How can a small helical protein grip a surface made largely of loops, where greasy side chains lie among charges of both signs? That is the problem this site on a PaaI family thioesterase from Phenylobacterium sp. poses for a 92-residue minibinder.

Target sequence: MSDGEDQRPEPPVGFLEAPNRGPFMLHNGPMFQNLDNPAAPRQAFFALQRHANTMGLVHGGMLSAFMDTVLAQAVQKVTLRAGVTVHLSVDYLDAARPDHWVIGEGRVTRETRDVVFAEGDAWCGDRHVARATGLFKMMRRRPLDDAVTP

Starting binder: EKEFYERAKKELEEMQKAADKIEAKGKVLSPRSQKDYAFRFGIILASFSPEDFKELKKFDKALKKGKLTLKEAMKILSEFFKVVDRRLKELE

Predicted complex (target, then binder):
Amino acid sequence: MSDGEDQRPEPPVGFLEAPNRGPFMLHNGPMFQNLDNPAAPRQAFFALQRHANTMGLVHGGMLSAFMDTVLAQAVQKVTLRAGVTVHLSVDYLDAARPDHWVIGEGRVTRETRDVVFAEGDAWCGDRHVARATGLFKMMRRRPLDDAVTP
Amino acid sequence: EKEFYERAKKELEEMQKAADKIEAKGKVLSPRSQKDYAFRFGIILASFSPEDFKELKKFDKALKKGKLTLKEAMKILSEFFKVVDRRLKELE
């Protein structure tokens, strides 16, 4: 039916709705974020039945997509650049369940000029449900000098 | 903390330098540059602390449209510098 999405509880303390949602995460969100620790930014989503696999647990693909955005946020916070994921490895340590908040935390482990390494973890309550590592290639910036005569 | 604001300031200085050069030539931003300025501002804005974001979120809609005039970009630069410079002074 239409309305499970309207039943989200309040986000965890310190989390605010994330302003930059993109169409994929908008469909699978909303995402919330906590940037109180700039070295280890956090995101959260409330797991719903639409995120579940046939066993009624949060789908591994959803956890992977979530960890991708968690790590990408950490990379963006450090670099102030957009990047693309080149590698993502996720260990699914325990089950995440609908009707619970899933909280993720990311951090940069190594920054080079064009490649950034990051890692992170996710929890569902006290359960450590995922661990990830990632490799991001930073996008080239276009010069800011493209101008025309009025 | 401090490193973030130092990097943000460096980014804003690069943007300001480019904008000043365009203004000095009596030109305006191409549609491509309007999007590029908005994109760079958007990344910085999304990375600020909640308090800084709250102060500057009034620009979020304009940045998502990606149609910043040179005058608008310079105004936004001024406002972003104000926040960044204040935070750097507090972290001395």
């Amino acid at each position: 039916m239409s309305d499970g999405e309207d039943q989200r509880p309040e986000p965890p303390v310190g989390f605010l709705e994330a302003p930059n949602r993109g169409p994929f995460m908008l469909h699978n969100g909303p995402m919330f974020q906590n940037l109180d620790n700039p070295a280890a930014p956090r995101q959260a989503f409330f797991a719903l039945q639409r995120h579940a696999n046939t066993m009624g647990l949060v789908h591994g693909g959803m956890l992977s997509a979530f960890m991708d955005t968690v790590l990408a946020q950490a990379v963006q916070k450090v670099t102030l650049r957009a990047g693309v994921t080149v590698h993502l490895s996720v260990d699914y340590l325990d089950a995440a369940r609908p009707d619970h908040w899933v909280i993720g935390e990311g951090r940069v482990t190594r920054e080079t000029r064009d490649v950034v390494f990051a890692e992170g973890d996710a929890w569902c309550g006290d359960r450590h449900v995922a661990r990830a590592t990632g490799l991001f290639k930073m996008m080239r910036r276009r010069p800011l000098d493209d101008a025309v005569t009025p | 903390e401090k490193e973030f604001y130092e990097r943000a300031k460096k980014e804003l200085e690069e943007m300001q330098k480019a904008a000043d050069k365009i203004e000095a030539k009596g030109k305006v931003l191409s549609p491509r540059s309007q999007k590029d300025y908005a994109f760079r501002f958007g990344i910085i804005l999304a990375s600020f602390s909640p308090e800084d974001f709250k102060e500057l979120k009034k620009f979020d809609k304009a940045l998502k449209k990606g149609k910043l005039t040179l005058k608008e970009a310079m105004k936004i630069l001024s406002e972003f510098f104000k926040v960044v410079d204040r935070r750097l002074k507090e972290l001395e």

Each round makes a swap in the parent, the best design so far. All structures and outcomes are computed predictions, and none has been confirmed by experiment.

What happens with E11→D, which shortens an acidic side chain in the binder's first helix?

Result: The design ranks about the same, and the parent stays. Either acid forms a salt bridge with target R141, so the extra reach appears unnecessary.

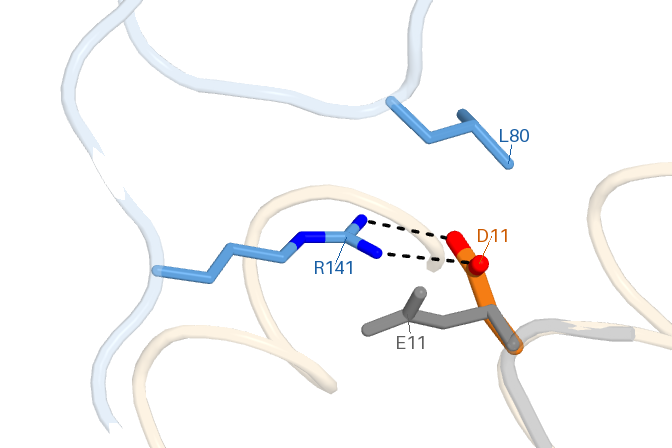
E11→D beside target L80 and R141, with the old side chain gray, the new one orange and target residues blue. Dashes in these pictures mark polar contacts in a single prediction; the discussion ignores those that don't recur across predictions.

How does D36→S, in the binder's second helix, fare?

Result: Predicted affinity holds steady, and the swap is not kept. Serine still touches target R142 but trades the salt bridge to it for a hydrogen bond to the target's P143 backbone, which may compensate. Binder E14 also loses its bridge to target R141.

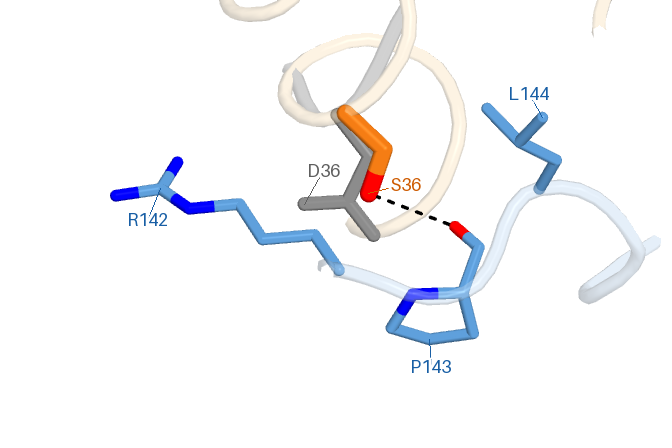
D36→S with target R142, P143 and L144.

What does a smaller, more polar side chain do further along that helix, in I43→T?

Result: Predicted affinity falls sharply. Isoleucine rests against target Q76, L80, R81 and A82. Threonine loses the latter two, and a new backbone hydrogen bond to Q76 apparently cannot repay the lost packing.

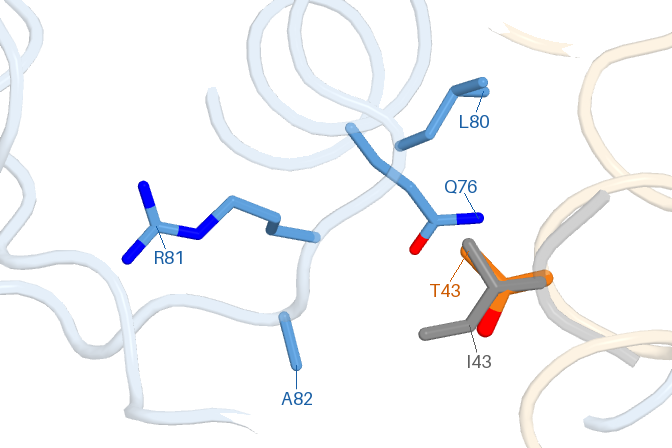
I43→T with target Q76, L80, R81 and A82.

What if F4→I replaces a ring in the first helix with a branched chain?

Result: The design ranks far worse. Phenylalanine lies against target K77 and L80, whereas isoleucine touches target P38 instead. Both are hydrophobic, so the ring's shape and reach probably matter.

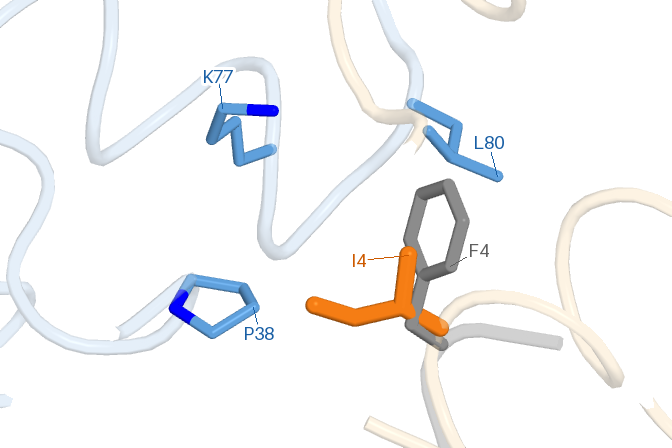
F4→I with target P38, K77 and L80.

Y37→F removes a hydroxyl from the second helix. What follows?

Result: The ranking hardly moves, so the parent stands. The hydrogen bond to the target's L144 backbone disappears, as does the packing of binder D36 against target R142. The ring still meets L144, suggesting that the hydroxyl is dispensable.

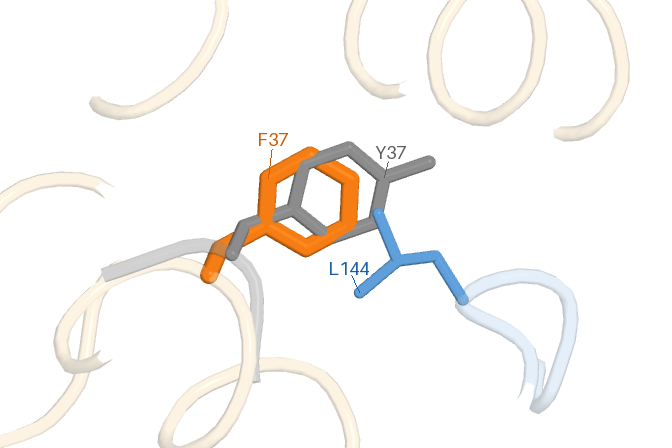
Y37→F with target L144.

How does I43→V, which trims a carbon but stays nonpolar, compare with the parent?

Result: It ranks worse. Like threonine, valine keeps target Q76 and L80 but loses R81 and A82. Length seems to matter, and threonine's larger penalty may reflect the added cost of burying a hydroxyl.

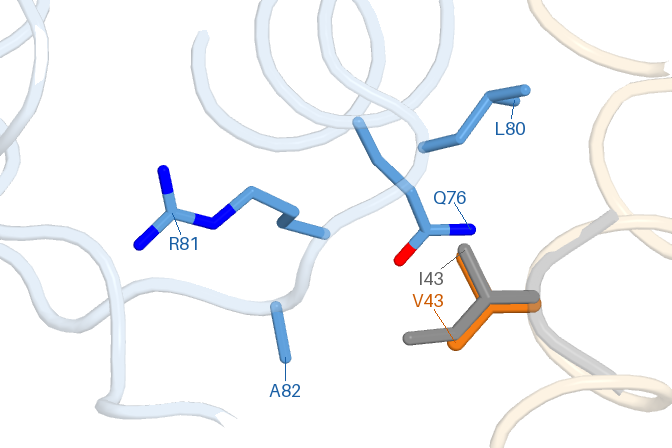
I43→V with target Q76, L80, R81 and A82.

What comes of enlarging a first-helix side chain with A18→Y?

Result: A large fall in predicted affinity. Tyrosine keeps alanine's contact with target L144, and also touches target D145 and bonds to its backbone. However, binder M15 loses L144, binder I22 loses D145, and binder S30 loses a hydrogen bond to target D146. The bulky ring plausibly displaces this loop.

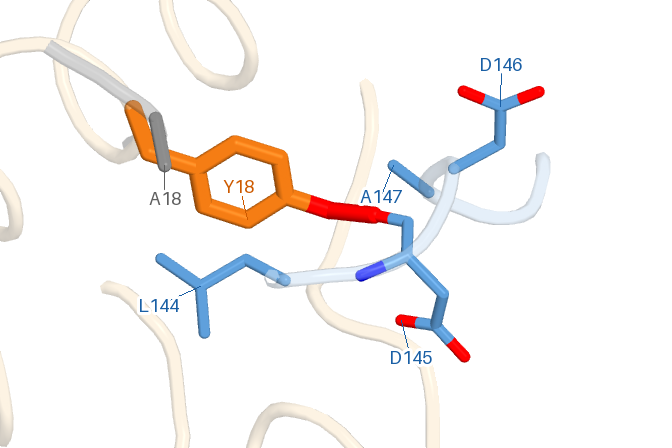
A18→Y with target L144, D145, D146 and A147.

What if D36→E lengthens the acid in the second helix?

Result: Predicted affinity rises, and this design becomes the parent. Glutamate keeps the salt bridge to target R142, bonds to its backbone and reaches target R141 and L144. Binder R32 and S33 now engage target P143, while binder E14 trades its R141 bridge for contact with L144. Since serine did as well as aspartate, reach looks a likelier explanation than charge alone.

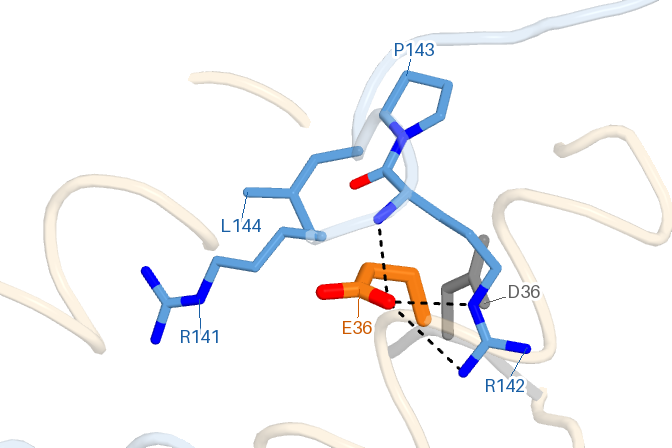
D36→E with target R141, R142, P143 and L144.

How does the first helix take an added charge, A8→D?

Result: The swap ranks worse. Alanine only grazes target L80, while aspartate forms a salt bridge with target K77. Yet binder F4 and R7 both lose L80, and R7 also loses target T79. That disturbance may outweigh the bridge and the new contacts made elsewhere.

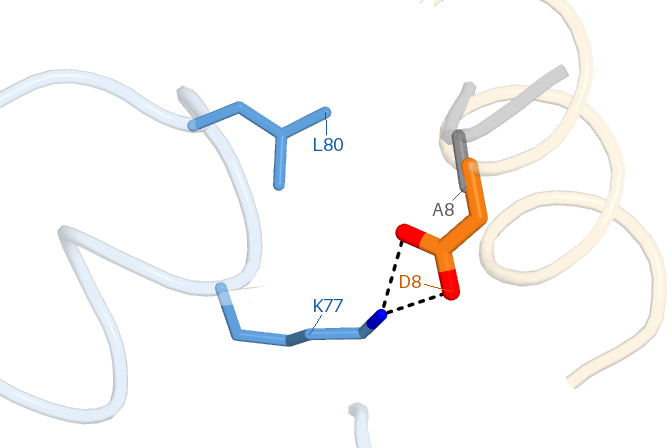
A8→D with target K77 and L80.

What is the effect of R32→S, early in the second helix?

Result: Predicted affinity is essentially unchanged, and arginine stays. It leans on target R142 and P143, which serine scarcely reaches, so that contact seems to contribute little.

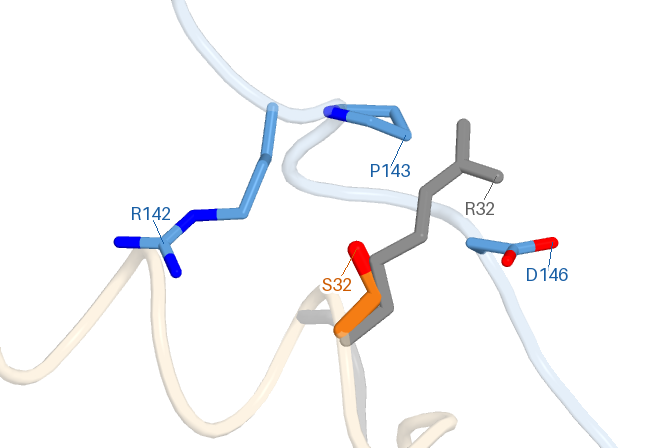
R32→S with target R142, P143 and D146.

What does K27→F do in the loop between those two binder helices?

Result: It ranks level with the parent and is set aside. The ring keeps lysine's contacts with target A147 and V148 and adds T149, while binder V28 loses target P150, perhaps an even trade.

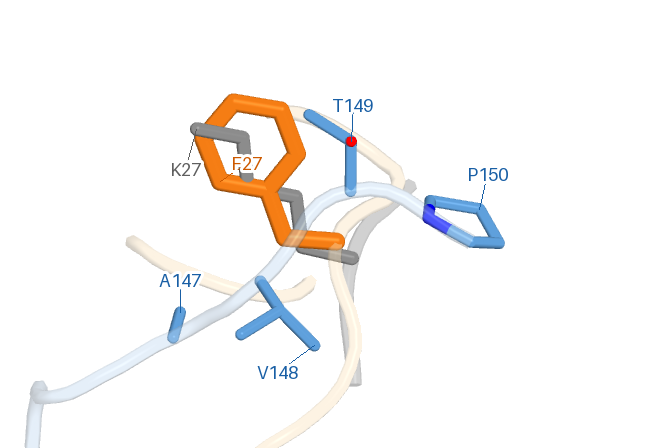
K27→F with target A147, V148, T149 and P150.

Suppose F39→T puts a small polar residue in the second helix. Where does the design land?

Result: It ranks about the same, leaving the parent in place. The ring's contact with target A82 gives way to a hydrogen bond with target R142, whose backbone loses its bond to binder R40. These changes may cancel.

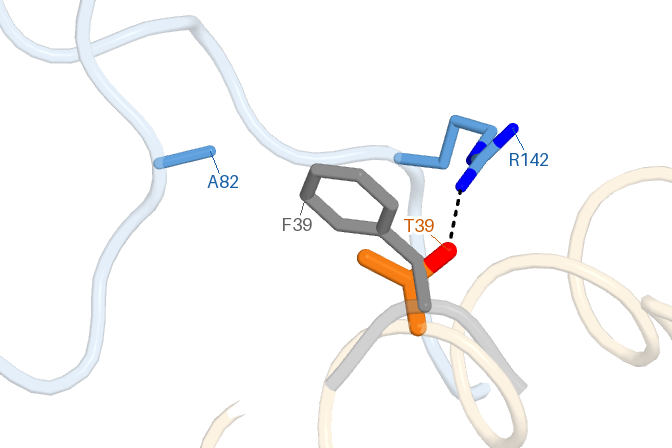
F39→T with target A82 and R142.

What happens when I22→E makes a nonpolar position in the first helix acidic?

Result: Predicted affinity falls. Isoleucine touches target D145 and A147. Glutamate loses A147 and brings its negative charge close to that of D145, a likely repulsion. Binder K27 also comes away from target A147 and V148.

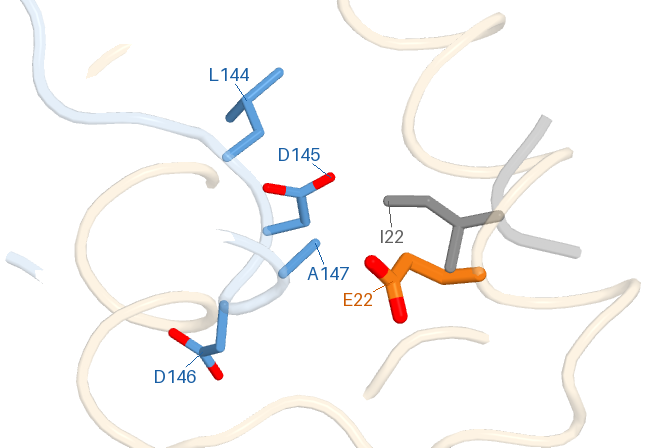
I22→E with target L144, D145, D146 and A147.

How does P50→N, in the binder's third helix, turn out?

Result: The design ranks better and takes over as parent. Proline simply touches target L16. Asparagine keeps that contact and hydrogen-bonds to the target's D36 and to its backbone at G14 and L35. Binder F53 and K54 also reach L16, and binder A46 gains a backbone hydrogen bond with target Q33. An amide can donate hydrogen bonds where proline cannot, which probably suits these loops.

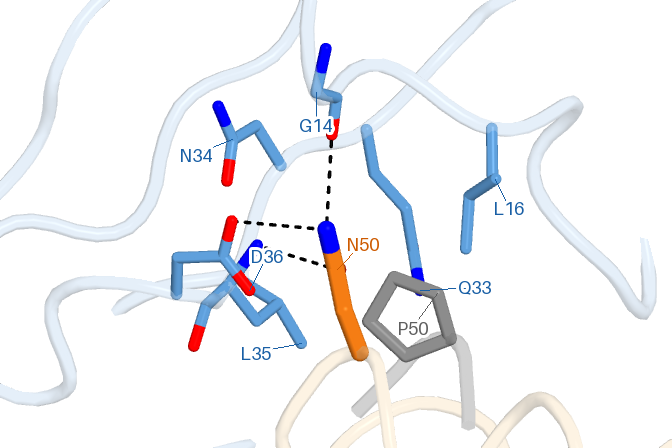
P50→N with target G14, L16, Q33, N34, L35 and D36.

R7→M leaves a long but uncharged side chain in the first helix. What changes?

Result: Predicted affinity barely shifts, and the parent is retained. Methionine gives up the salt bridge to target E111 and the bond to the target's V78 backbone, but still lies along V78, T79 and L80. Packing may be this position's main job, though nearby shifts, such as binder I44 gaining L80 while E11 loses it, blur the comparison.

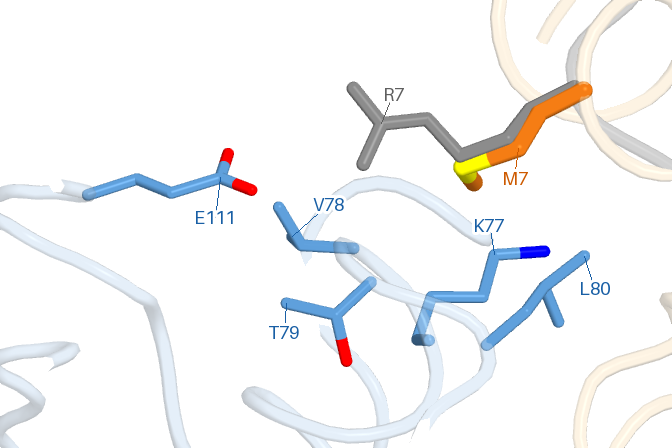
R7→M with target K77, V78, T79, L80 and E111.

What does S49→P do in the binder loop before the third helix?

Result: The ranking is much the same, so serine remains. Serine only brushes target L35, and proline brushes L35 and K77, apparently too lightly to matter. Binder R32 loses a salt bridge to target D146 without evident cost.

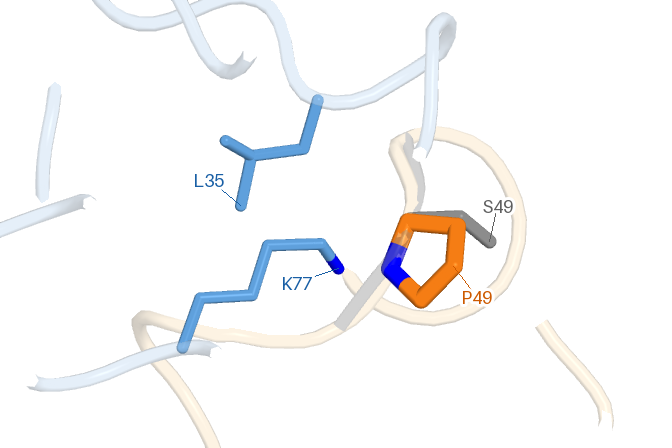
S49→P with target L35 and K77.

The best design carries D36→E/P50→N. It ranks far better than the start, and its interface is predicted with confidence.

Final binder: EKEFYERAKKELEEMQKAADKIEAKGKVLSPRSQKEYAFRFGIILASFSNEDFKELKKFDKALKKGKLTLKEAMKILSEFFKVVDRRLKELE

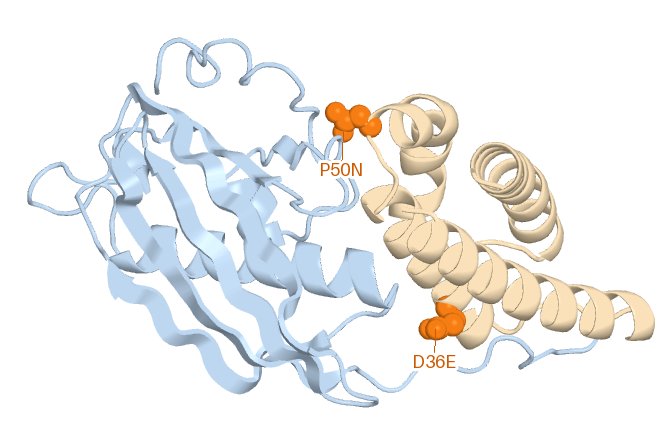
The final complex, with the target pale blue, the binder pale orange and the D36→E/P50→N side chains as orange spheres.

The predictions favor a binder that holds three regions of this target. Around target L80, they prefer an aromatic ring at binder position 4 and the full length of isoleucine at 43. Along the target loop from R141 to V148, they favor a long acid at binder position 36, a small residue at 18 and a nonpolar one at 22. Near target L16 and L35, they favor a hydrogen-bonding amide at binder position 50.

Binder positions 7, 11, 27, 32, 37, 39 and 49 each tolerate the one swap tried there. The changes to avoid are shrinking the hydrophobic anchors, crowding the loop around target L144, placing an acid beside target D145, and gaining a polar contact at the expense of the packing around target L80.